Biochemist: The target is an alkylhydroperoxidase-like protein of the AhpD family, from the Bacteroidota/Chlorobiota group: MERCEAIRQTVQQKFGFVPQLFEELLRTNPAVAEAYLQAGAALQQGVLSPPEQQIVQLTVAAWNACHYCTAAHGTAALGMGLSPETVDAILEGRLPEDERLALLVEATRAVLERRGWLDEDALQKLEARGLDRAALYEIIALIGVKTITNYINHLAHTPVDEVFRPVTERTAYRRLVESTTV

The starting binder is a 123-residue nanobody: EVQLVESGGGLVQAGGSLRLFCAASGFTVEDSSMSWLRQAPGKRREWVALIFRGDRIFYADSVKDRFTISRDNAKNTVSLQMNSLKPEDTAIYFCARIQFSGGFFGGFRISYWGQGTQVTVSS

Folding the sequences together gives this model.
Amino acid sequence: MERCEAIRQTVQQKFGFVPQLFEELLRTNPAVAEAYLQAGAALQQGVLSPPEQQIVQLTVAAWNACHYCTAAHGTAALGMGLSPETVDAILEGRLPEDERLALLVEATRAVLERRGWLDEDALQKLEARGLDRAALYEIIALIGVKTITNYINHLAHTPVDEVFRPVTERTAYRRLVESTTV
Amino acid sequence: EVQLVESGGGLVQAGGSLRLFCAASGFTVEDSSMSWLRQAPGKRREWVALIFRGDRIFYADSVKDRFTISRDNAKNTVSLQMNSLKPEDTAIYFCARIQFSGGFFGGFRISYWGQGTQVTVSS
């Protein structure tokens, strides 16, 4: 109870409101909310830049078809100055035009598809394109953390906060939602 | 020192208009993402409008086509033109500086906000 209220106050101050994801986590299992917060805080010290971290998380959310997390991370990507075309490409399963972002998307999808079983040839190709082992471990960590919230949102049917309108108004997003609700 | 001061609130009849202003000091609004939020009595604070660095603009459904966010870089201010006001628009309105980070929350946080300005719309 005291821990739950402290988390709620922290989230309220950071966002100006309590996001629907945190309403669900705090209501149902505050330990999960805390674990998610701590992991995110640690990963802010990683080697990927903030826009790169958002692209990886958006890729994971799109892979898992999480309506909530695609809206949230797509909005953050747009707010950091990444192009709408980049967000749309990721939502649609395509590669963005920017070579570095495409590399991150490819690596993230490869880890997801293979469940981490990347062979030596795949690892060498990633490294040749500038994706070192430190960045790859961070991608894996972001996959893990984002999967927590992706799967919880599927079970809870978490409503998408209106502040994520920059993405929920996009055609690519609406198509993703339609494809997973039919 | 970063400071945001809202003004322009007041009492207005339904269907009327108001223009809110947010004066910023300690940073440049041109280089920042800025937002208006509002909080009605007994309700959660909600987003009203967002202007990204680079002037992309977004609105909540409830205010779309009635409200216009803008910035005046020469005066270092952000404003909110509110037309066709409804009693449901009654709230304290806050100006906020927004940061987007690589964090796992969708990276959206408020770094600063003002004390707010009251808007009351009578029926």

Where do they meet?

Structural biologist: On a mostly helical surface. The binder's CDR3 loop lies against hydrophobic target residues, including Phe15, Phe22 and Met80, while CDR2 reaches target Leu78 and Pro166. Numbering is sequential along each chain, with no antibody scheme. Every structure and binding effect here is computed rather than measured.

Biochemist: In CDR3, Gly106 only grazes target Gln54, Ala72, His73 and Ala76. Would Gly106Val tighten or loosen the grip?

Structural biologist: Loosen it, by prediction. No reliable pose emerges, so contacts cannot explain the loss. The starting sequence remains our working design.

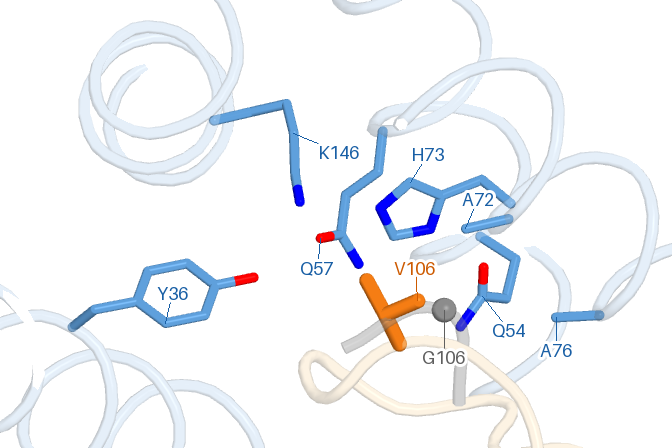
Gly106Val near target Gln54, Ala72 and His73, with the old side chain gray, the new one orange and target residues blue. Dashes in these pictures mark polar contacts in a single prediction; only those that persist from model to model count as bonds in the text.

Biochemist: Arg56 in CDR2 hydrogen-bonds to the backbone of target Leu78. Does Arg56His improve complementarity?

Structural biologist: No, predicted binding is about unchanged, so arginine stays. Histidine rests against target Pro84, perhaps offsetting the loss of that bond and of polar links to target Glu23, Glu162 and Arg165.

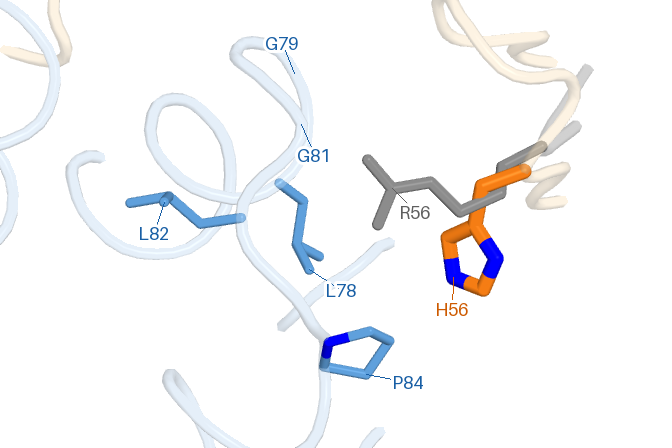
Arg56His near target Leu78 and Pro84.

Biochemist: The backbones of Tyr59 in CDR2 and Ser101 in CDR3 hydrogen-bond to target Arg165 and Gln54, respectively. Does Tyr59Lys + Ser101Ile give the target a stronger partner?

Structural biologist: No, a weaker one is predicted, with no dependable pose. Lysine might repel Arg165, or isoleucine might crowd the loop, but their effects cannot be separated.

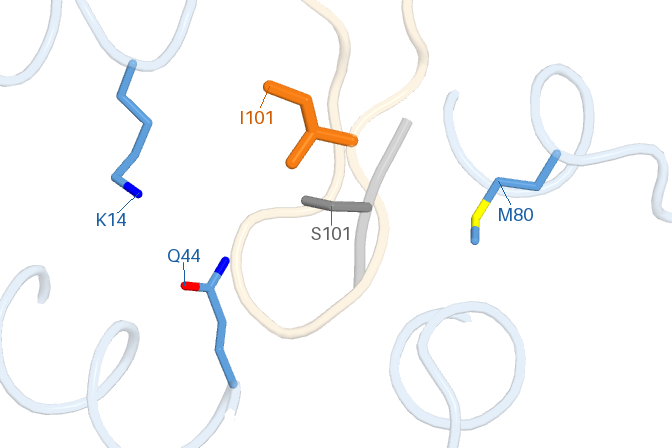
Ser101Ile near target Lys14, Gln44 and Met80.

Biochemist: In CDR3, Gly103 skims target Gln44, Gln53, Gln54, Gln57 and His73. Ile110 touches target Phe15 and shares a backbone hydrogen bond with Lys14. Is Gly103Thr + Ile110Val a gain, a loss or neutral?

Structural biologist: A predicted gain, and both mutations enter the working design. Thr103 hydrogen-bonds to the backbone of target Gly40 and fits against Leu43 and Gln44. Val110 keeps the old contacts and adds target Gly16, while binder Gly102 gains a bond to target Gln54. Threonine's hydroxyl and methyl plausibly suit this partly polar patch, though either mutation could be responsible.

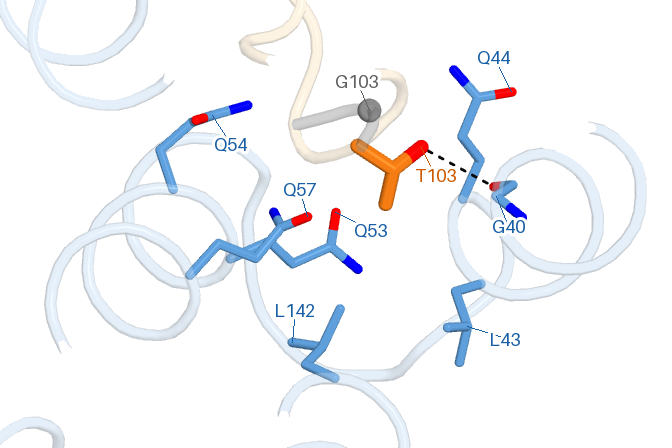
Gly103Thr near target Gly40, Leu43 and Gln44.

Biochemist: Phe58 in CDR2 now lies against target Arg165, Pro166 and Glu169, and Val110 meets target Lys14, Phe15 and Gly16. Before I order Phe58Leu + Val110Ile, does it hurt binding?

Structural biologist: Yes, predicted binding suffers. Leu58 retains only Pro166, and Ile110 only Phe15, without the backbone bond. Binder Tyr59 also loses its bond to target Arg165. Thinner contact at either site could account for it.

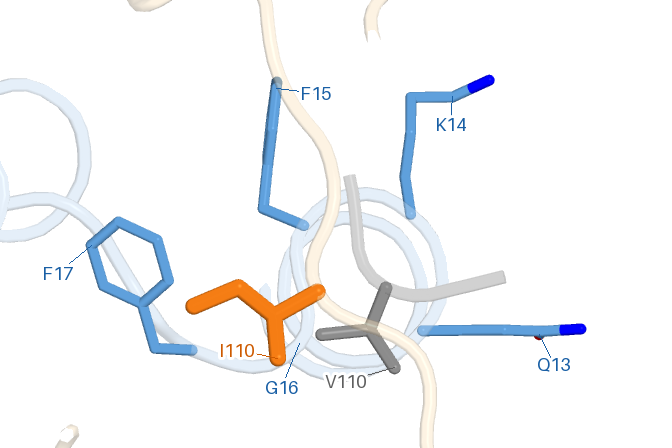
Val110Ile near target Lys14, Phe15 and Gly16.

Biochemist: In CDR3, Phe100 covers target Ala76, Gly79 and Met80, and Phe108 meets target Phe17 and Val163. Does Phe100Leu + Phe108Met show enhanced affinity over the working design?

Structural biologist: No, computed affinity is greatly diminished, and no trustworthy pose remains. Both replacements are hydrophobic, which suggests that shape matters at one or both positions.

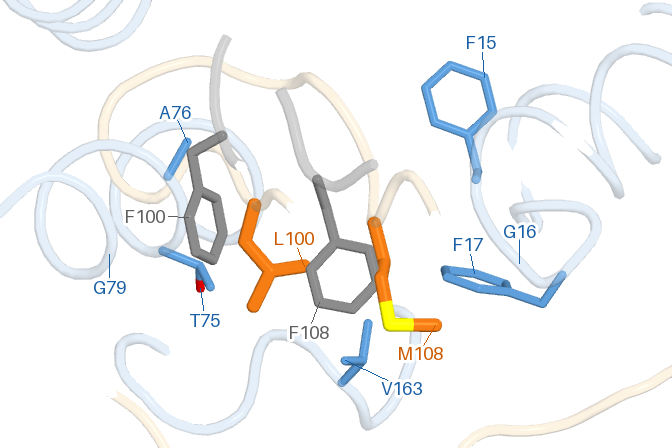
Phe100Leu + Phe108Met laid onto the earlier design's pose, near target Phe17, Ala76, Gly79 and Val163.

Biochemist: Arg56 now just brushes target Leu78 and Pro84, while Tyr59 has its backbone bond to target Arg165. Would Arg56Tyr + Tyr59Trp tighten or loosen the grip?

Structural biologist: Loosen it, in the model. Tyr56 hardly reaches Pro84, and Trp59 grazes target Glu162 without the Arg165 bond. Binder Trp47 picks up target Phe17, but the new rings seem to bury too little to compensate.

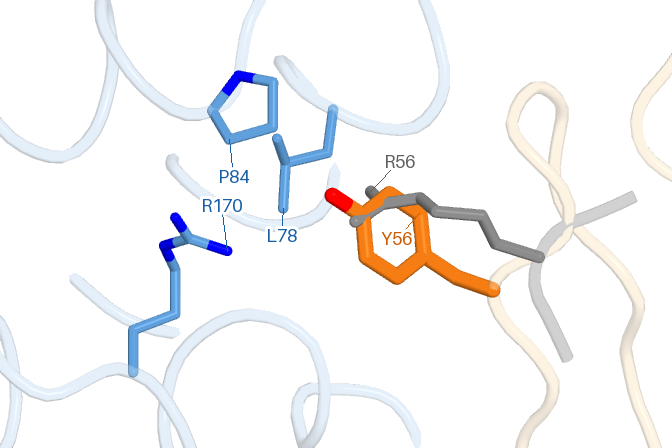
Arg56Tyr near target Leu78, Pro84 and Arg170.

Biochemist: Phe105 in CDR3 sits among target Pro19, Leu21, Phe22, Tyr36 and Tyr68, and the Gly106 backbone bonds to target His73. Does Phe105Val + Gly106Val improve complementarity?

Structural biologist: No, modelled binding is about the same, and neither is kept. Val105 retains a backbone bond to target Tyr36 and touches Phe15, Phe22 and Leu37. Val106 reaches target Phe15, Pro19 and Phe164. Two small hydrophobic side chains may together stand in for one ring.

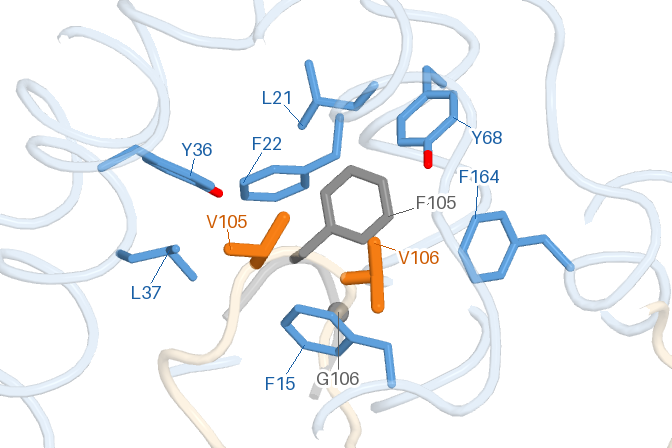
Phe105Val + Gly106Val near target Phe15, Phe22, Tyr36 and Phe164.

Biochemist: Back to Phe58, against target Arg165, Pro166 and Glu169. Does Phe58Leu alone make a stronger partner?

Structural biologist: No, a weaker one, as computed. Leucine again holds only Pro166, which binder Phe52 no longer touches, and the salt bridge from binder Arg44 to target Glu23 disappears. Some added CDR3 contacts do not rescue it. The flat ring probably spans this surface better than a branched chain.

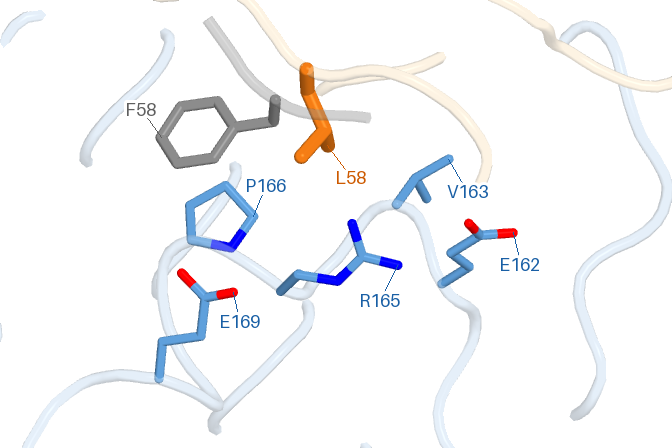
Phe58Leu near target Arg165, Pro166 and Glu169.

Biochemist: In CDR3, the Gly102 backbone bonds to target Gln54 and Gln57, and Phe104 contacts target Lys14, Phe15, Leu37, Gly40, Ala41 and Gln44. Label Gly102Leu + Phe104Asn as gain, loss or neutral.

Structural biologist: A large predicted loss, without a credible pose. Asparagine gives up a broad nonpolar face, and leucine may crowd the glutamines. Either or both could be at fault.

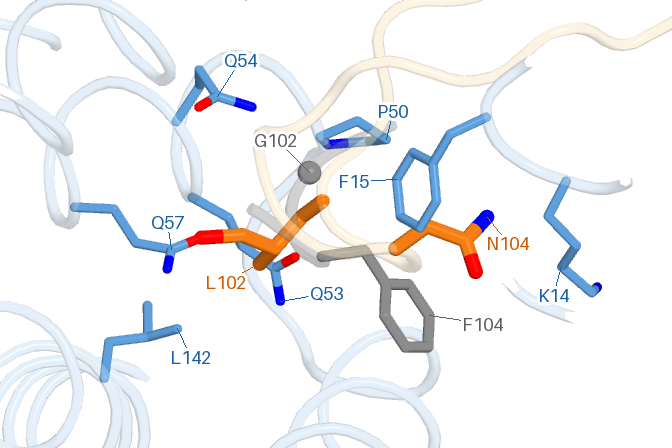
Gly102Leu + Phe104Asn near target Lys14, Phe15, Gln54 and Gln57.

Biochemist: Take the same Gly102, bonded to those glutamines, and Phe108, against target Phe17 and Val163. Before Gly102Ser + Phe108Trp goes on the order sheet, does it hurt binding?

Structural biologist: No, it is predicted to be essentially neutral, so the working design stands. Ser102 keeps the Gln57 bond, bonds to target Gln53 and touches Pro50. Trp108 keeps both neighbors and bonds to the backbone of target Phe15. However, binder Thr103 loses its Gly40 bond and Leu43 contact, which may cancel the gains.

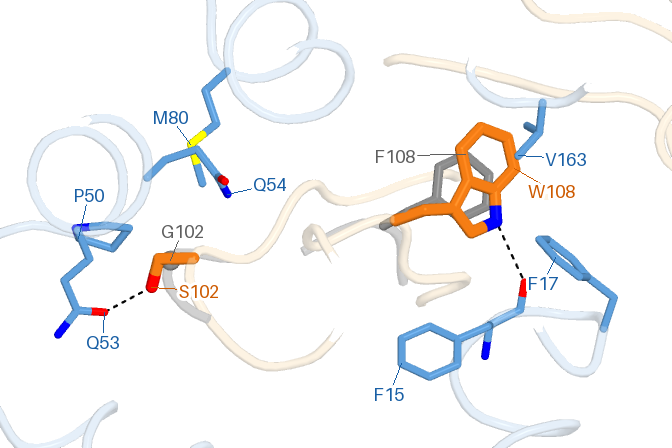
Gly102Ser + Phe108Trp near target Phe15, Phe17, Pro50 and Gln53.

Biochemist: Phe58 lies on the target's Pro166 patch, and Phe100 on its Ala76, Gly79 and Met80. Does Phe58Asp + Phe100Gly enhance affinity?

Structural biologist: No, expected affinity falls sharply, and the binder cannot be placed with confidence. Removing both rings probably strips away two supports, and aspartate may also repel target Glu169.

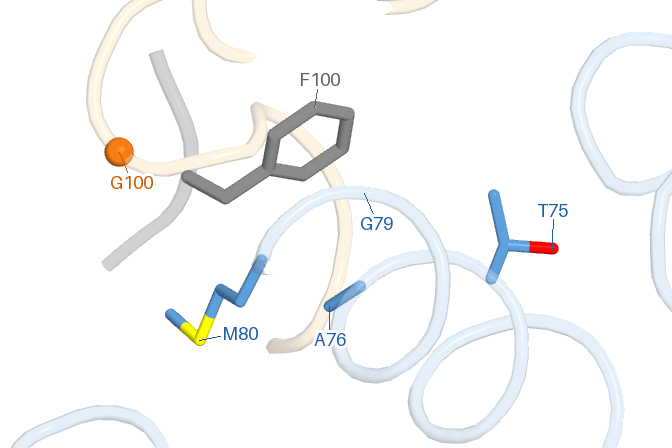
Phe100Gly, with the variant laid onto the earlier design's pose, near target Ala76, Gly79 and Met80.

Biochemist: Gly106 still offers just its backbone bond to target His73. Would Gly106Phe tighten or loosen the grip?

Structural biologist: Tighten it, by prediction, and it joins the working design. The ring nestles among target Phe15, Pro19, Leu21, Phe22, Tyr36, Tyr68, Ala72 and His73, and the backbone bonds to Gln54. It appears to fill an aromatic pocket that binder Phe105 contacts in the preceding design, while Phe105 now reaches target Val11. Valine's earlier setback is therefore unlikely to mean a simple lack of room.

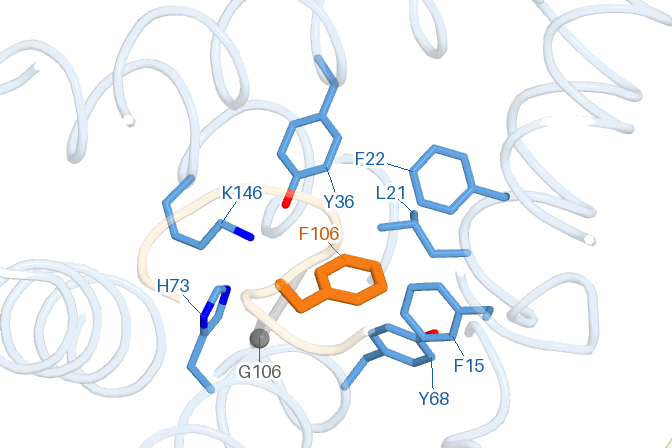
Gly106Phe near target Phe15, Leu21, Phe22, Tyr36 and Tyr68.

Biochemist: With Phe106 in that pocket, does Phe106Val improve complementarity?

Structural biologist: No, predicted binding worsens. Valine touches only target Phe15, Pro19 and Phe164, and the backbone bond to Gln54 goes. It seems too short to reach Leu21, Phe22 and Tyr68.

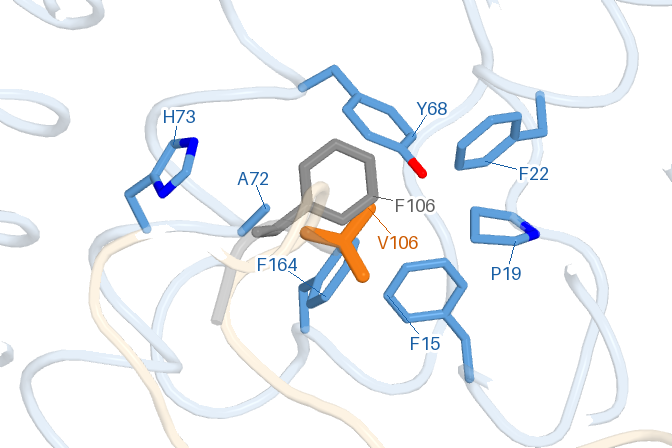
Phe106Val near target Phe15, Pro19, Tyr68 and Phe164.

Biochemist: Phe100 still covers target Ala76, Gly79 and Met80, and Phe108 now touches target Phe15 and Val163. Does Phe100Glu + Phe108Trp make a stronger partner?

Structural biologist: No, a weaker one is predicted, in a different pose. Glu100 makes a backbone bond to target Gln44, and Trp108 moves to target Pro50, Pro51 and Met80. Since tryptophan is tolerated alongside Ser102, suspicion falls on putting a charge against a nonpolar patch, though this pair cannot settle it.

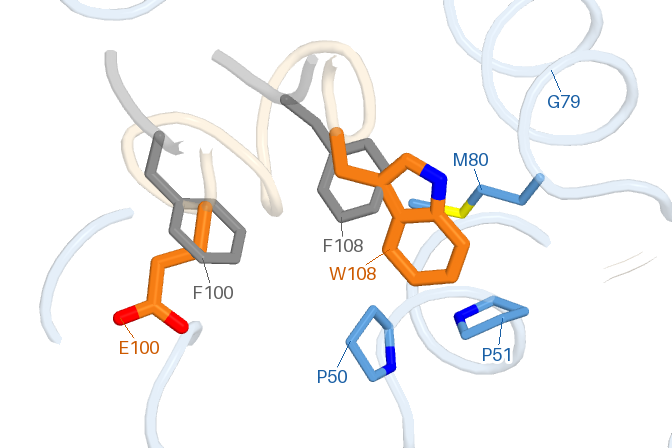
Phe100Glu + Phe108Trp, with the old binder laid onto the new pose, near target Pro50, Pro51 and Met80.

Biochemist: Next to Phe108, on target Phe15 and Val163, Arg109 sits close to the target's similarly charged Lys14. Is Phe108Ile + Arg109Thr a gain, a loss or neutral?

Structural biologist: A large predicted gain, and both are carried forward. Ile108 fits against target Phe15, Thr75, Ala76 and Phe164, and Thr109 rests on Lys14. Binder Phe106 trades target Tyr36 for Phe164. Relief of repulsion and a snugger hydrophobic fit are both plausible, but neither mutation appears alone.

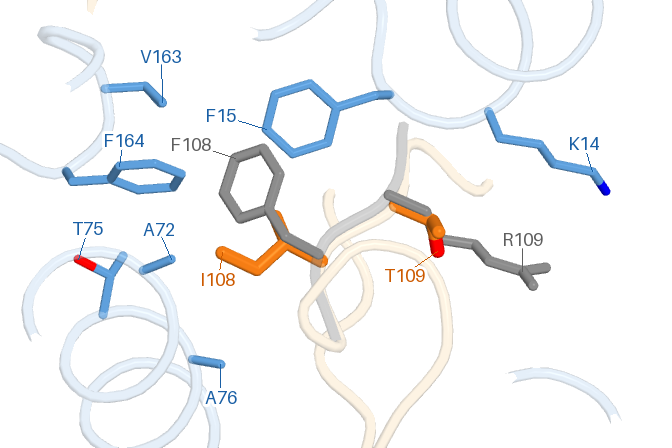
Phe108Ile + Arg109Thr near target Lys14, Phe15, Thr75 and Phe164.

Biochemist: Phe100 remains on target Ala76, Gly79 and Met80. Before I order Phe100Leu by itself, does it hurt binding?

Structural biologist: Yes, predicted binding suffers badly. Leucine keeps only Met80, and binder Phe52 loses target Leu78 and Pro166. Alanine and glycine leave a shallow surface on that helix, which a flat ring probably covers far better.

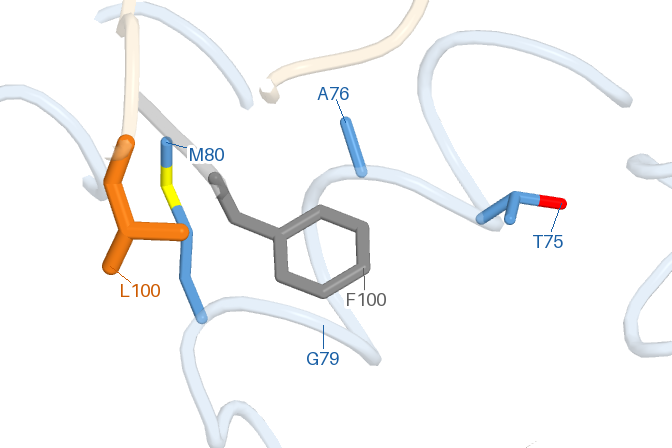
Phe100Leu near target Ala76, Gly79 and Met80.

Biochemist: Arg56 now lies near another positive charge, target Arg170, and Phe104 rests on target Gly40, Ala41 and Gln44. Does Arg56Ile + Phe104Glu enhance affinity over the working design?

Structural biologist: No, computed affinity is diminished. Ile56 finds no lasting contact. Glu104 forms a salt bridge with target Lys14 and a hydrogen bond with Gln44, but these may not repay the lost ring and the cost of taking water from a charge.

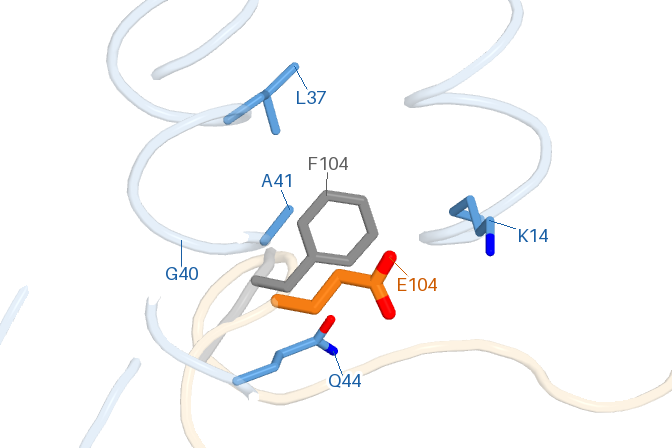
Phe104Glu near target Lys14, Gly40, Ala41 and Gln44.

Biochemist: Which design comes out best overall?

Structural biologist: The one carrying Gly103Thr + Gly106Phe + Phe108Ile + Arg109Thr + Ile110Val. It is predicted to bind far better than the start, with a confidently modelled interface: EVQLVESGGGLVQAGGSLRLFCAASGFTVEDSSMSWLRQAPGKRREWVALIFRGDRIFYADSVKDRFTISRDNAKNTVSLQMNSLKPEDTAIYFCARIQFSGTFFFGITVSYWGQGTQVTVSS

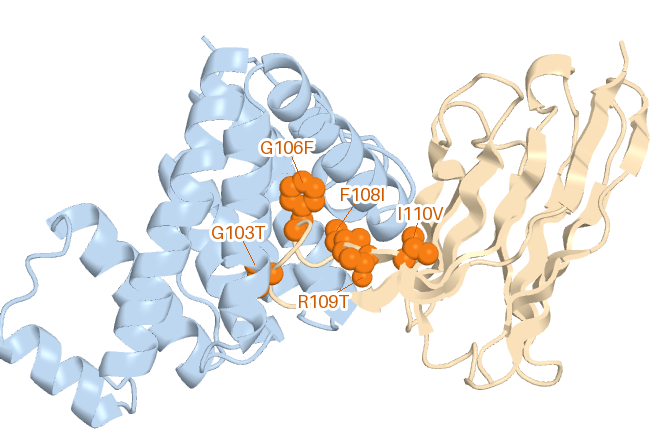
The final complex, with the target pale blue, the binder pale orange and side chains that differ from the start as orange spheres.

Biochemist: So what does this target want from a binder?

Structural biologist: The predictions favor phenylalanine at three binder positions: 106 in the aromatic pocket, 100 over target Ala76, Gly79 and Met80, and 58 across the target's Pro166 patch. At each, a smaller aliphatic side chain alone lowers predicted binding. Phe104 also looks worth keeping, though that evidence comes from paired mutations.

Around those rings, also on paired evidence, they favor compact branched residues: threonine at 103 and 109, isoleucine at 108 and valine at 110, with a small residue at 102 and a hydrophobic one at 105. The favored design keeps backbone hydrogen bonds to target Lys14, Gln54, Gln57 and Arg165. The predictions argue against replacing the rings with polar or charged side chains, even when a salt bridge results, and probably against a positive charge beside target Lys14.